Scientist: The target is a bacterial peptidyl-prolyl cis-trans isomerase: MTALKLEDTQVGTGPEAITGDTVEVHYIGRLADGKQFDTSCDRGQPFSFRLGAGQVIPGWDSGIVGMKVGGKRRLFIPANLAYGAASPSPDIPANSPLIFDVELLKVTKP

The starting nanobody, numbered sequentially along its chain, is: QVQLVESGGGLVQAEGSLRLSCLVSGDIRNIIYMGWYRQAPGKQREFVARIDFLNSTKYADSVRGRFTISKDNSKKTLYLQMGSLQPEDTAVYYCRLRARGDYWGQGTQVTVSS

Computed backbone of the complex, before any changes:
Amino acid sequence: MTALKLEDTQVGTGPEAITGDTVEVHYIGRLADGKQFDTSCDRGQPFSFRLGAGQVIPGWDSGIVGMKVGGKRRLFIPANLAYGAASPSPDIPANSPLIFDVELLKVTKP
Amino acid sequence: QVQLVESGGGLVQAEGSLRLSCLVSGDIRNIIYMGWYRQAPGKQREFVARIDFLNSTKYADSVRGRFTISKDNSKKTLYLQMGSLQPEDTAVYYCRLRARGDYWGQGTQVTVSS
Repeated sequence: MTALKLEDTQVGTGPEAITGDTVEVHYIGRLADGKQFDTSCDRGQPFSFRLGAGQVIPGWDSGIVGMKVGGKRRLFIPANLAYGAASPSPDIPANSPLIFDVELLKVTKP
Repeated sequence: QVQLVESGGGLVQAEGSLRLSCLVSGDIRNIIYMGWYRQAPGKQREFVARIDFLNSTKYADSVRGRFTISKDNSKKTLYLQMGSLQPEDTAVYYCRLRARGDYWGQGTQVTVSS
């Protein structure tokens, strides 16, 4: 595996997120050099999606599974599990690996 | 098979508004981003706006404040709301979808008269 890496910076005590759940997160996204390109905090509300449903990049669908509410996890996402070979905009080069810091705020069962 | 079909182009006077739509058909998973590009006669295609899977938006400087990109996942449709249109905005506008593959629509003509 080229090489989604997960680092729990805080293990949560609440419900566990599994495939099929709707999750709400805060996140900070950075390029490999540390430059921030996005954060949910600037938008003032959490981001919500159905885990494992293909609504997000593959690195998120795989990397957020197993987090517990209250937890914080750093995702090291290789480019092929992120934006891949095609740059989505000038600020994110082609073949960029991404680093996300994710805080799991809520899990809603289906 | 994924197809993108743009609509909403046309002739409009300067300072007018148009809303472009891009309908996505076919089975597609893990959409990374969608965007709009444009090409004026004799010029290279240029970036206009994109929206990624996190709903994060980015705009070319020439359209910032005048154009708004959005999407409706339930209708599988990407939109571009274009306001304060100027003759310089005249171009064929193309929808792009990036997932595992890279997909482009056929384009829709926008003509802004003075």

Colleague: All the structures and effects here come from computation, and none has been measured in an experiment.

Scientist: The first round is F53L, in the binder's CDR2. What happens?

Colleague: Predicted affinity is lower. The phenylalanine rests against target V56, I57, W60 and Y83, a hydrophobic pocket. The leucine variant cannot be placed reliably, so it is only an inference that a smaller, nonaromatic side chain fills this space less well.

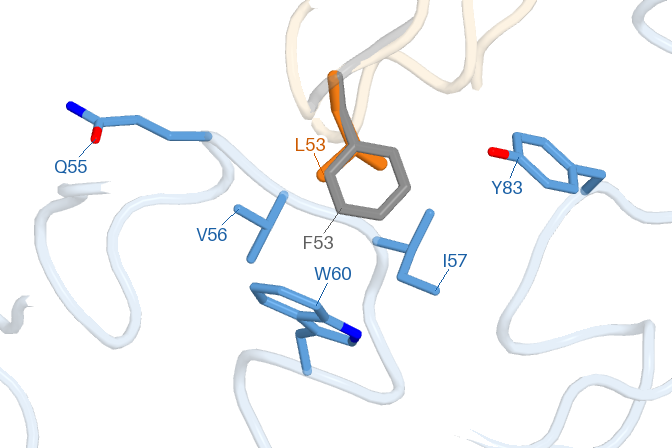
F53L laid onto the earlier pose, with the old side chain gray, the new one orange and target Q55, V56, I57, W60 and Y83 blue. Each close-up shows one of several predicted models, with close polar atoms joined by dashes; a bond that most other predictions lack is treated as absent in the text.

Scientist: What about S56W, in the same loop?

Colleague: Computed binding goes down. The binder's serine only grazes target D38 and R43, and the tryptophan variant has no dependable placement. A bulky ring may be a poor match for those charged neighbours.

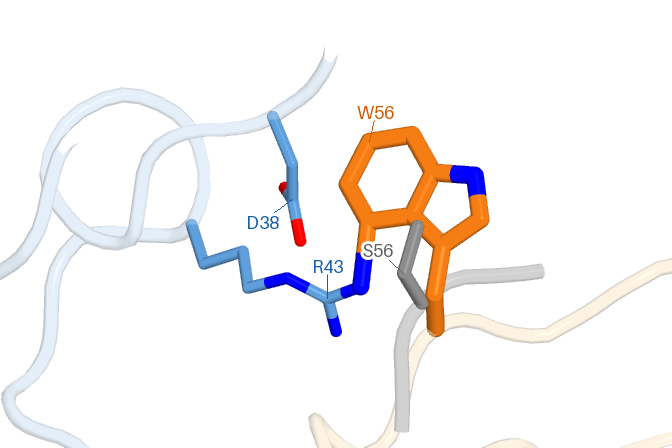
S56W beside target D38 and R43.

Scientist: And Y33L, in CDR1?

Colleague: Predicted affinity is about the same, so the starting design stays. The tyrosine lies against target Y83 and P88. Leucine might offer a similar nonpolar surface, but the modelled complex is too uncertain to show that.

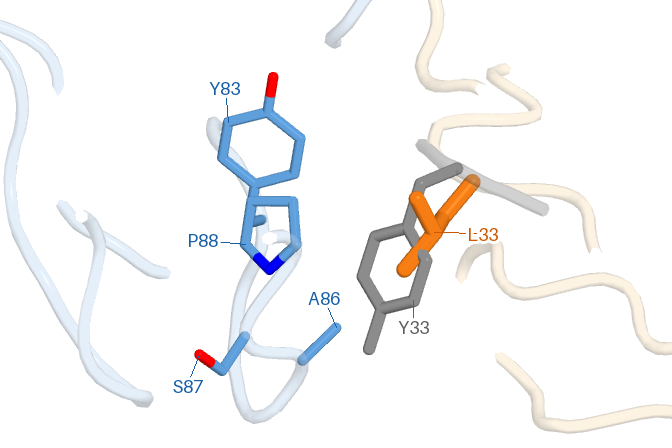
Y33L with target Y83, A86, S87 and P88.

Scientist: How does N30Y+S56R fare, with a change in each of those loops?

Colleague: Computed binding goes up sharply, and this becomes the best design so far. Binder Y30 keeps the backbone hydrogen bond to target G54 and the packing on G54 and P58. It gives up the asparagine's hydrogen bond to the backbone of target V56, but reaches I57 and D61. Where serine hardly made contact, binder R56 lies against target D38, hydrogen bonds to S89 and forms a salt bridge with D91.

Elsewhere, binder R29 picks up target G54, while binder Y33 and R50 lose target Y83 and S89, respectively. Broader packing and a positive charge near aspartates are both plausible benefits, but this round cannot separate them.

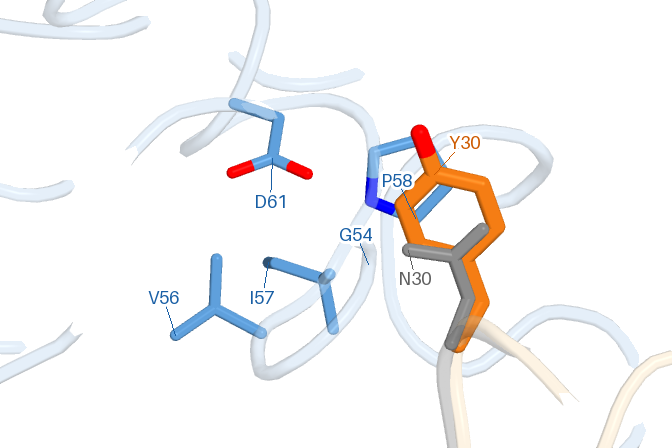
N30Y with target G54, V56, I57, P58 and D61.

Scientist: With both carried forward, what does D52Y do in CDR2?

Colleague: Predicted affinity is far lower. The binder's aspartate hydrogen bonds to target Y83, and the variant finds no convincing fit. A short carboxylate is a good acceptor for a tyrosine hydroxyl, whereas a large ring may both lose that bond and crowd the site.

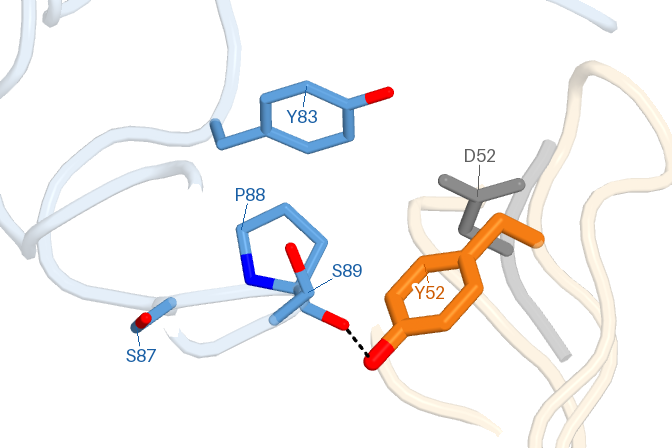
D52Y near target Y83, S87, P88 and S89.

Scientist: What about L54I+R56F, both in CDR2?

Colleague: Computed binding drops steeply. Binder L54 nestles among target Y27, F47, W60 and F100, and isoleucine, which branches closer to the backbone, may suit those rings less well. Phenylalanine cannot reproduce the arginine's polar bonds to target S89 and D91. With the new arrangement uncertain, neither change can be blamed alone.

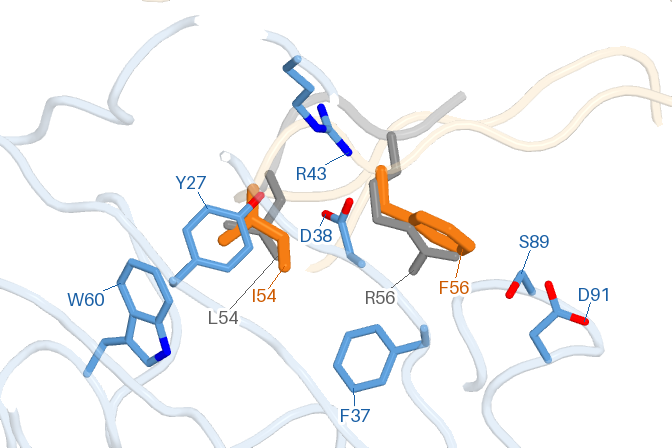
L54I+R56F with target Y27, F37, D38, R43, W60, S89 and D91.

Scientist: And I32F+Y33S, in CDR1?

Colleague: That pair lowers predicted affinity. Binder I32 touches target Y83 and A86, while F32 touches I57, A82 and Y83. Binder S33 loses the tyrosine's contact with target P88, although binder Y30 gains a hydrogen bond to target D61. The lost proline packing may outweigh the gains, but the two changes are entangled.

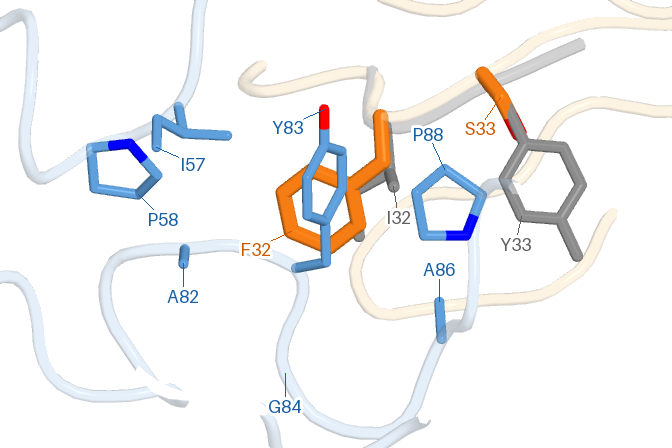
I32F+Y33S among target I57, A82, Y83, A86 and P88.

Scientist: What does F53L do now that the binder carries Y30 and R56?

Colleague: Computed binding goes down a long way. F53 still occupies the pocket of target V56, I57, W60 and Y83, and leucine again yields no trustworthy complex. A loss in both backgrounds suggests that the pocket prefers a broad aromatic surface.

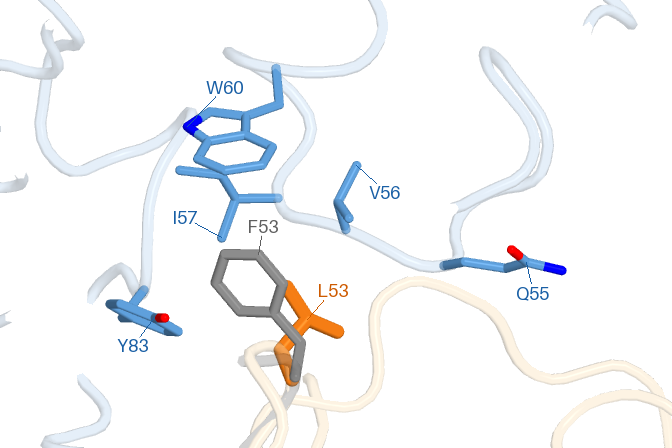
F53L with target Q55, V56, I57, W60 and Y83.

Scientist: And F53W at that position?

Colleague: Predicted affinity is higher, so W53 joins the best design so far. Tryptophan keeps the contacts with target V56, I57, W60 and Y83, extends to F100 and hydrogen bonds to Y83. Binder Y30 also gains a hydrogen bond to target D61. The larger indole probably fills the pocket more completely, and it has a polar NH that phenylalanine's ring lacks.

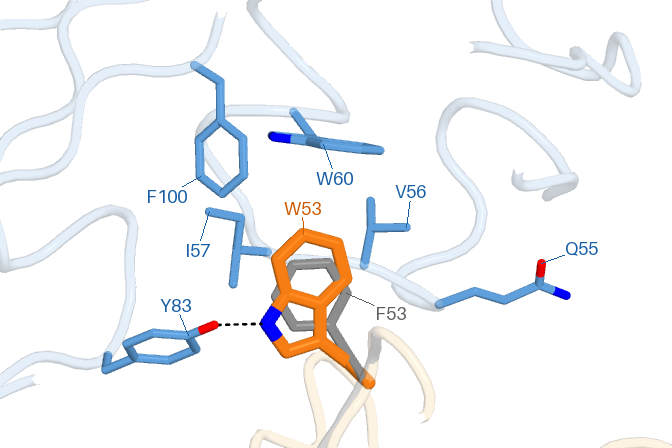
F53W with target Q55, V56, I57, W60, Y83 and F100.

Scientist: Back in CDR1, what comes of Y30R?

Colleague: It sends computed binding sharply down. The tyrosine spreads over target G54, I57, P58 and D61, hydrogen bonding to D61 and, through its backbone, to G54. Arginine could in principle pair with that aspartate, but no reliable arrangement emerges. The partly nonpolar patch seems to suit a flat ring better than a flexible, charged chain.

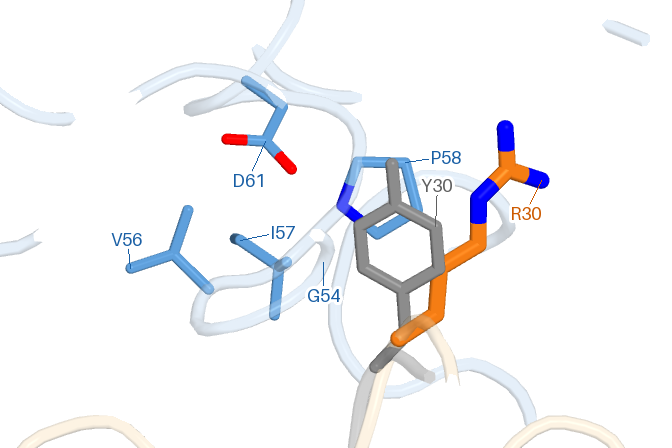
Y30R beside target G54, V56, I57, P58 and D61.

Scientist: What about R29S, next door?

Colleague: Predicted affinity is lower. The binder's arginine hydrogen bonds to the backbone of target A53 and leans on G54, whereas serine only brushes them. It is probably too short to hold this target loop.

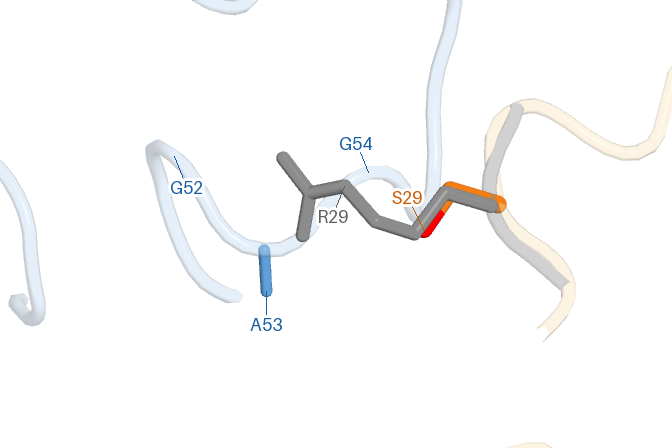
R29S near target G52, A53 and G54.

Scientist: How does R56Y do in CDR2?

Colleague: Computed binding falls a great deal. Tyrosine rests on target R43, replacing the arginine's contact with D38, hydrogen bond to S89 and salt bridge with D91. Binder I32 gains target P88, but that apparently cannot make up for the lost polar interactions.

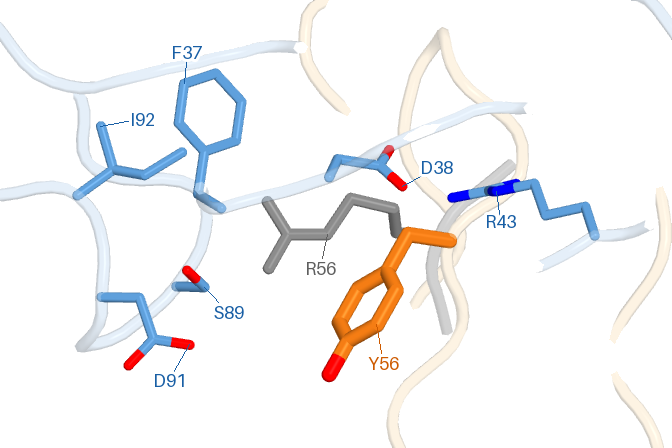
R56Y with target F37, D38, R43, S89, D91 and I92.

Scientist: What happens with Y33S by itself?

Colleague: Predicted affinity is much lower. The tyrosine covers target P88, while serine makes no lasting contact. Other links disappear too: binder Y30's hydrogen bond to target D61, binder R50's to the target P88 backbone, and the contact of CDR3's R98 with target A86. Since leucine was roughly neutral in the starting design, nonpolar bulk here may be what steadies the interface.

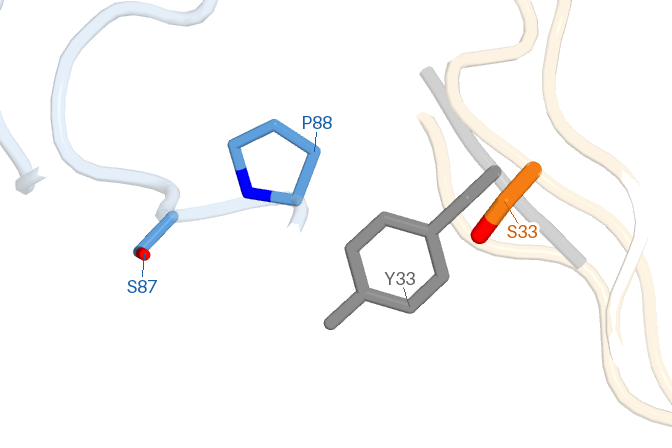
Y33S beside target S87 and P88.

Scientist: And Y30V+L54I, across CDR1 and CDR2?

Colleague: Computed binding goes down heavily, and the variant's position on the target is unresolved. Valine lacks the reach and hydroxyl that tyrosine brings to target D61. Isoleucine reshapes the side chain lying against target Y27, F47 and F100. Either could matter, and neither round containing L54I isolates it.

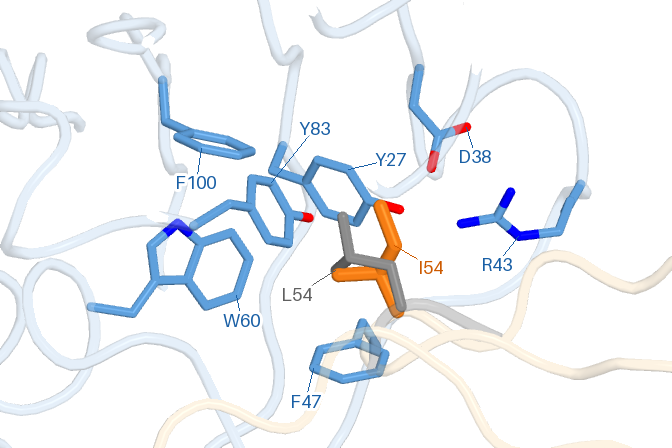
L54I among target Y27, R43, F47, W60 and F100.

Scientist: What does K58Y do, further along CDR2?

Colleague: Computed binding goes up, making this the best design so far. The lysine has no stable contact at this stage, while tyrosine settles against target S89 and P90. Aromatic rings stack well on proline, which may explain the gain. Binder D52 also touches and hydrogen bonds to target Y83, and binder R56 gains contact with target F37.

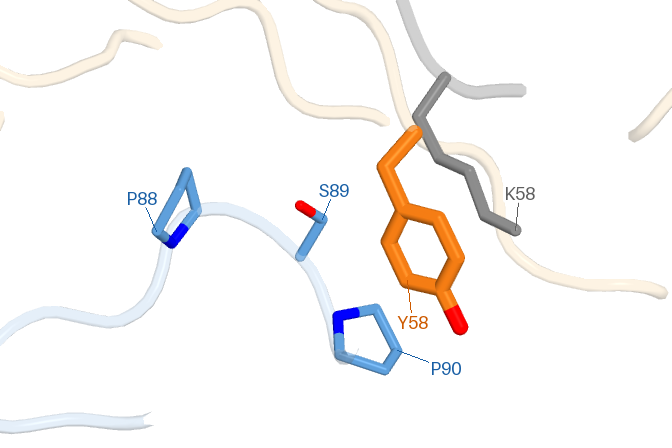
K58Y with target P88, S89 and P90.

Scientist: With Y58 in place, what about R56N?

Colleague: Predicted affinity is lower. The arginine lies along target F37, D38 and I92 and bonds to S89 and D91, despite the like charge of target R43 nearby. Asparagine hydrogen bonds to D38 and R43 instead. Binder D52 also loses target Y83, and binder Y58 loses target P90. The new bonds seem not to replace arginine's reach and charge.

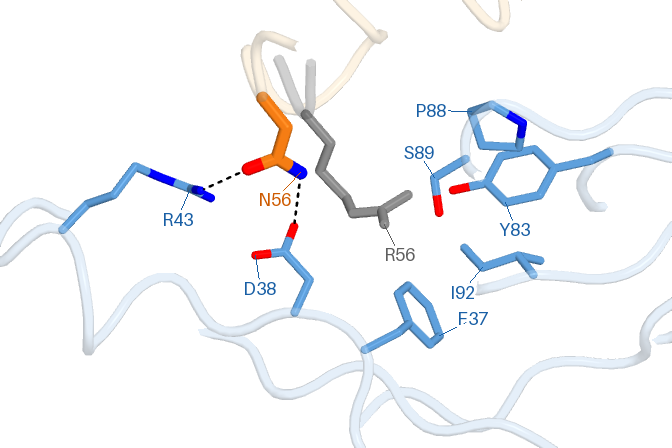
R56N near target F37, D38, R43, S89 and I92.

Scientist: And N55Q, just before it in the loop?

Colleague: Computed binding is essentially unchanged, and the binder keeps N55. Asparagine skims target R43 and F47, and glutamine skims only R43. A conservative swap at such a marginal contact probably has little to gain or lose.

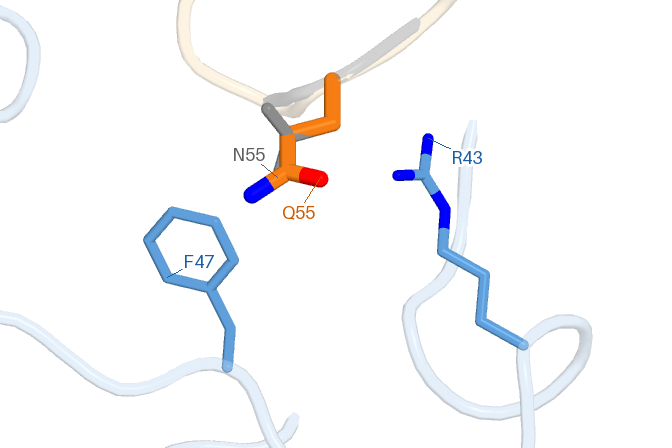
N55Q beside target R43 and F47.

Scientist: What about R56S, which restores the starting residue?

Colleague: Predicted affinity is lower, so arginine stays. Like asparagine, serine hydrogen bonds to target D38 and R43 but gives up the links to S89 and D91. Binder D52 loses target Y83 and binder L54 loses target W60, though binder I32 gains target P88. This isolates a contribution from arginine in the present background.

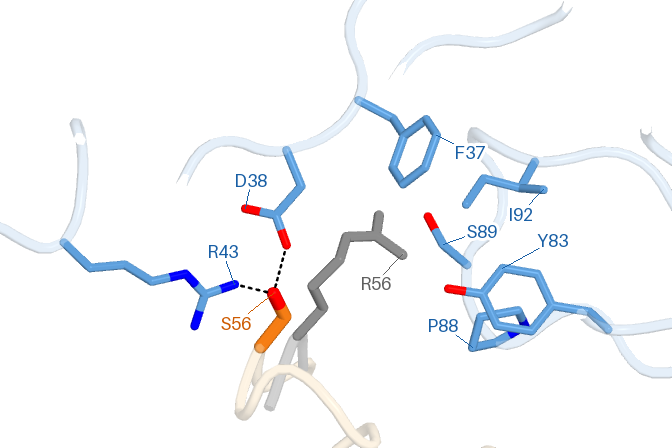
R56S near target F37, D38, R43, S89 and I92.

Scientist: Which design is best overall?

Colleague: The one carrying N30Y+F53W+S56R+K58Y. Its predicted affinity is far higher than the starting design's, and its interface is modelled with confidence.

Its sequence is: QVQLVESGGGLVQAEGSLRLSCLVSGDIRYIIYMGWYRQAPGKQREFVARIDWLNRTYYADSVRGRFTISKDNSKKTLYLQMGSLQPEDTAVYYCRLRARGDYWGQGTQVTVSS

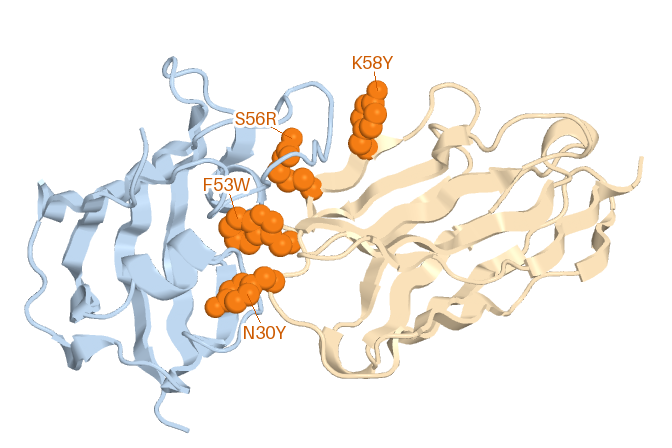
The whole final complex, with the target pale blue, the binder pale orange and the side chains that differ from the start as orange spheres.

Scientist: So what does this target want from a binder?

Colleague: The predictions favor a CDR2 that fills the hydrophobic pocket. Binder position 53 does best with a large aromatic against target V56, I57, W60, Y83 and F100, with tryptophan ahead of phenylalanine and leucine behind. Binder L54 meets the neighbouring target rings, though its own contribution is not isolated. Beside the pocket, they favor a short acceptor, binder D52, for target Y83, and a long positive side chain, binder R56, for target S89 and D91.

Around that core, the favored design lays tyrosines on the target's prolines: binder Y30 on P58, with a hydrogen bond to target D61, binder Y58 on P90, and binder Y33 on P88, where leucine may also serve. Binder R29 supplies the length to reach the backbone near target G54, while binder position 55 accepts asparagine or glutamine.

On the binder, the predictions argue against aromatic or short polar residues at 56, tyrosine at 52, arginine at 30, leucine at 53, and trimming 29 or 33 to serine.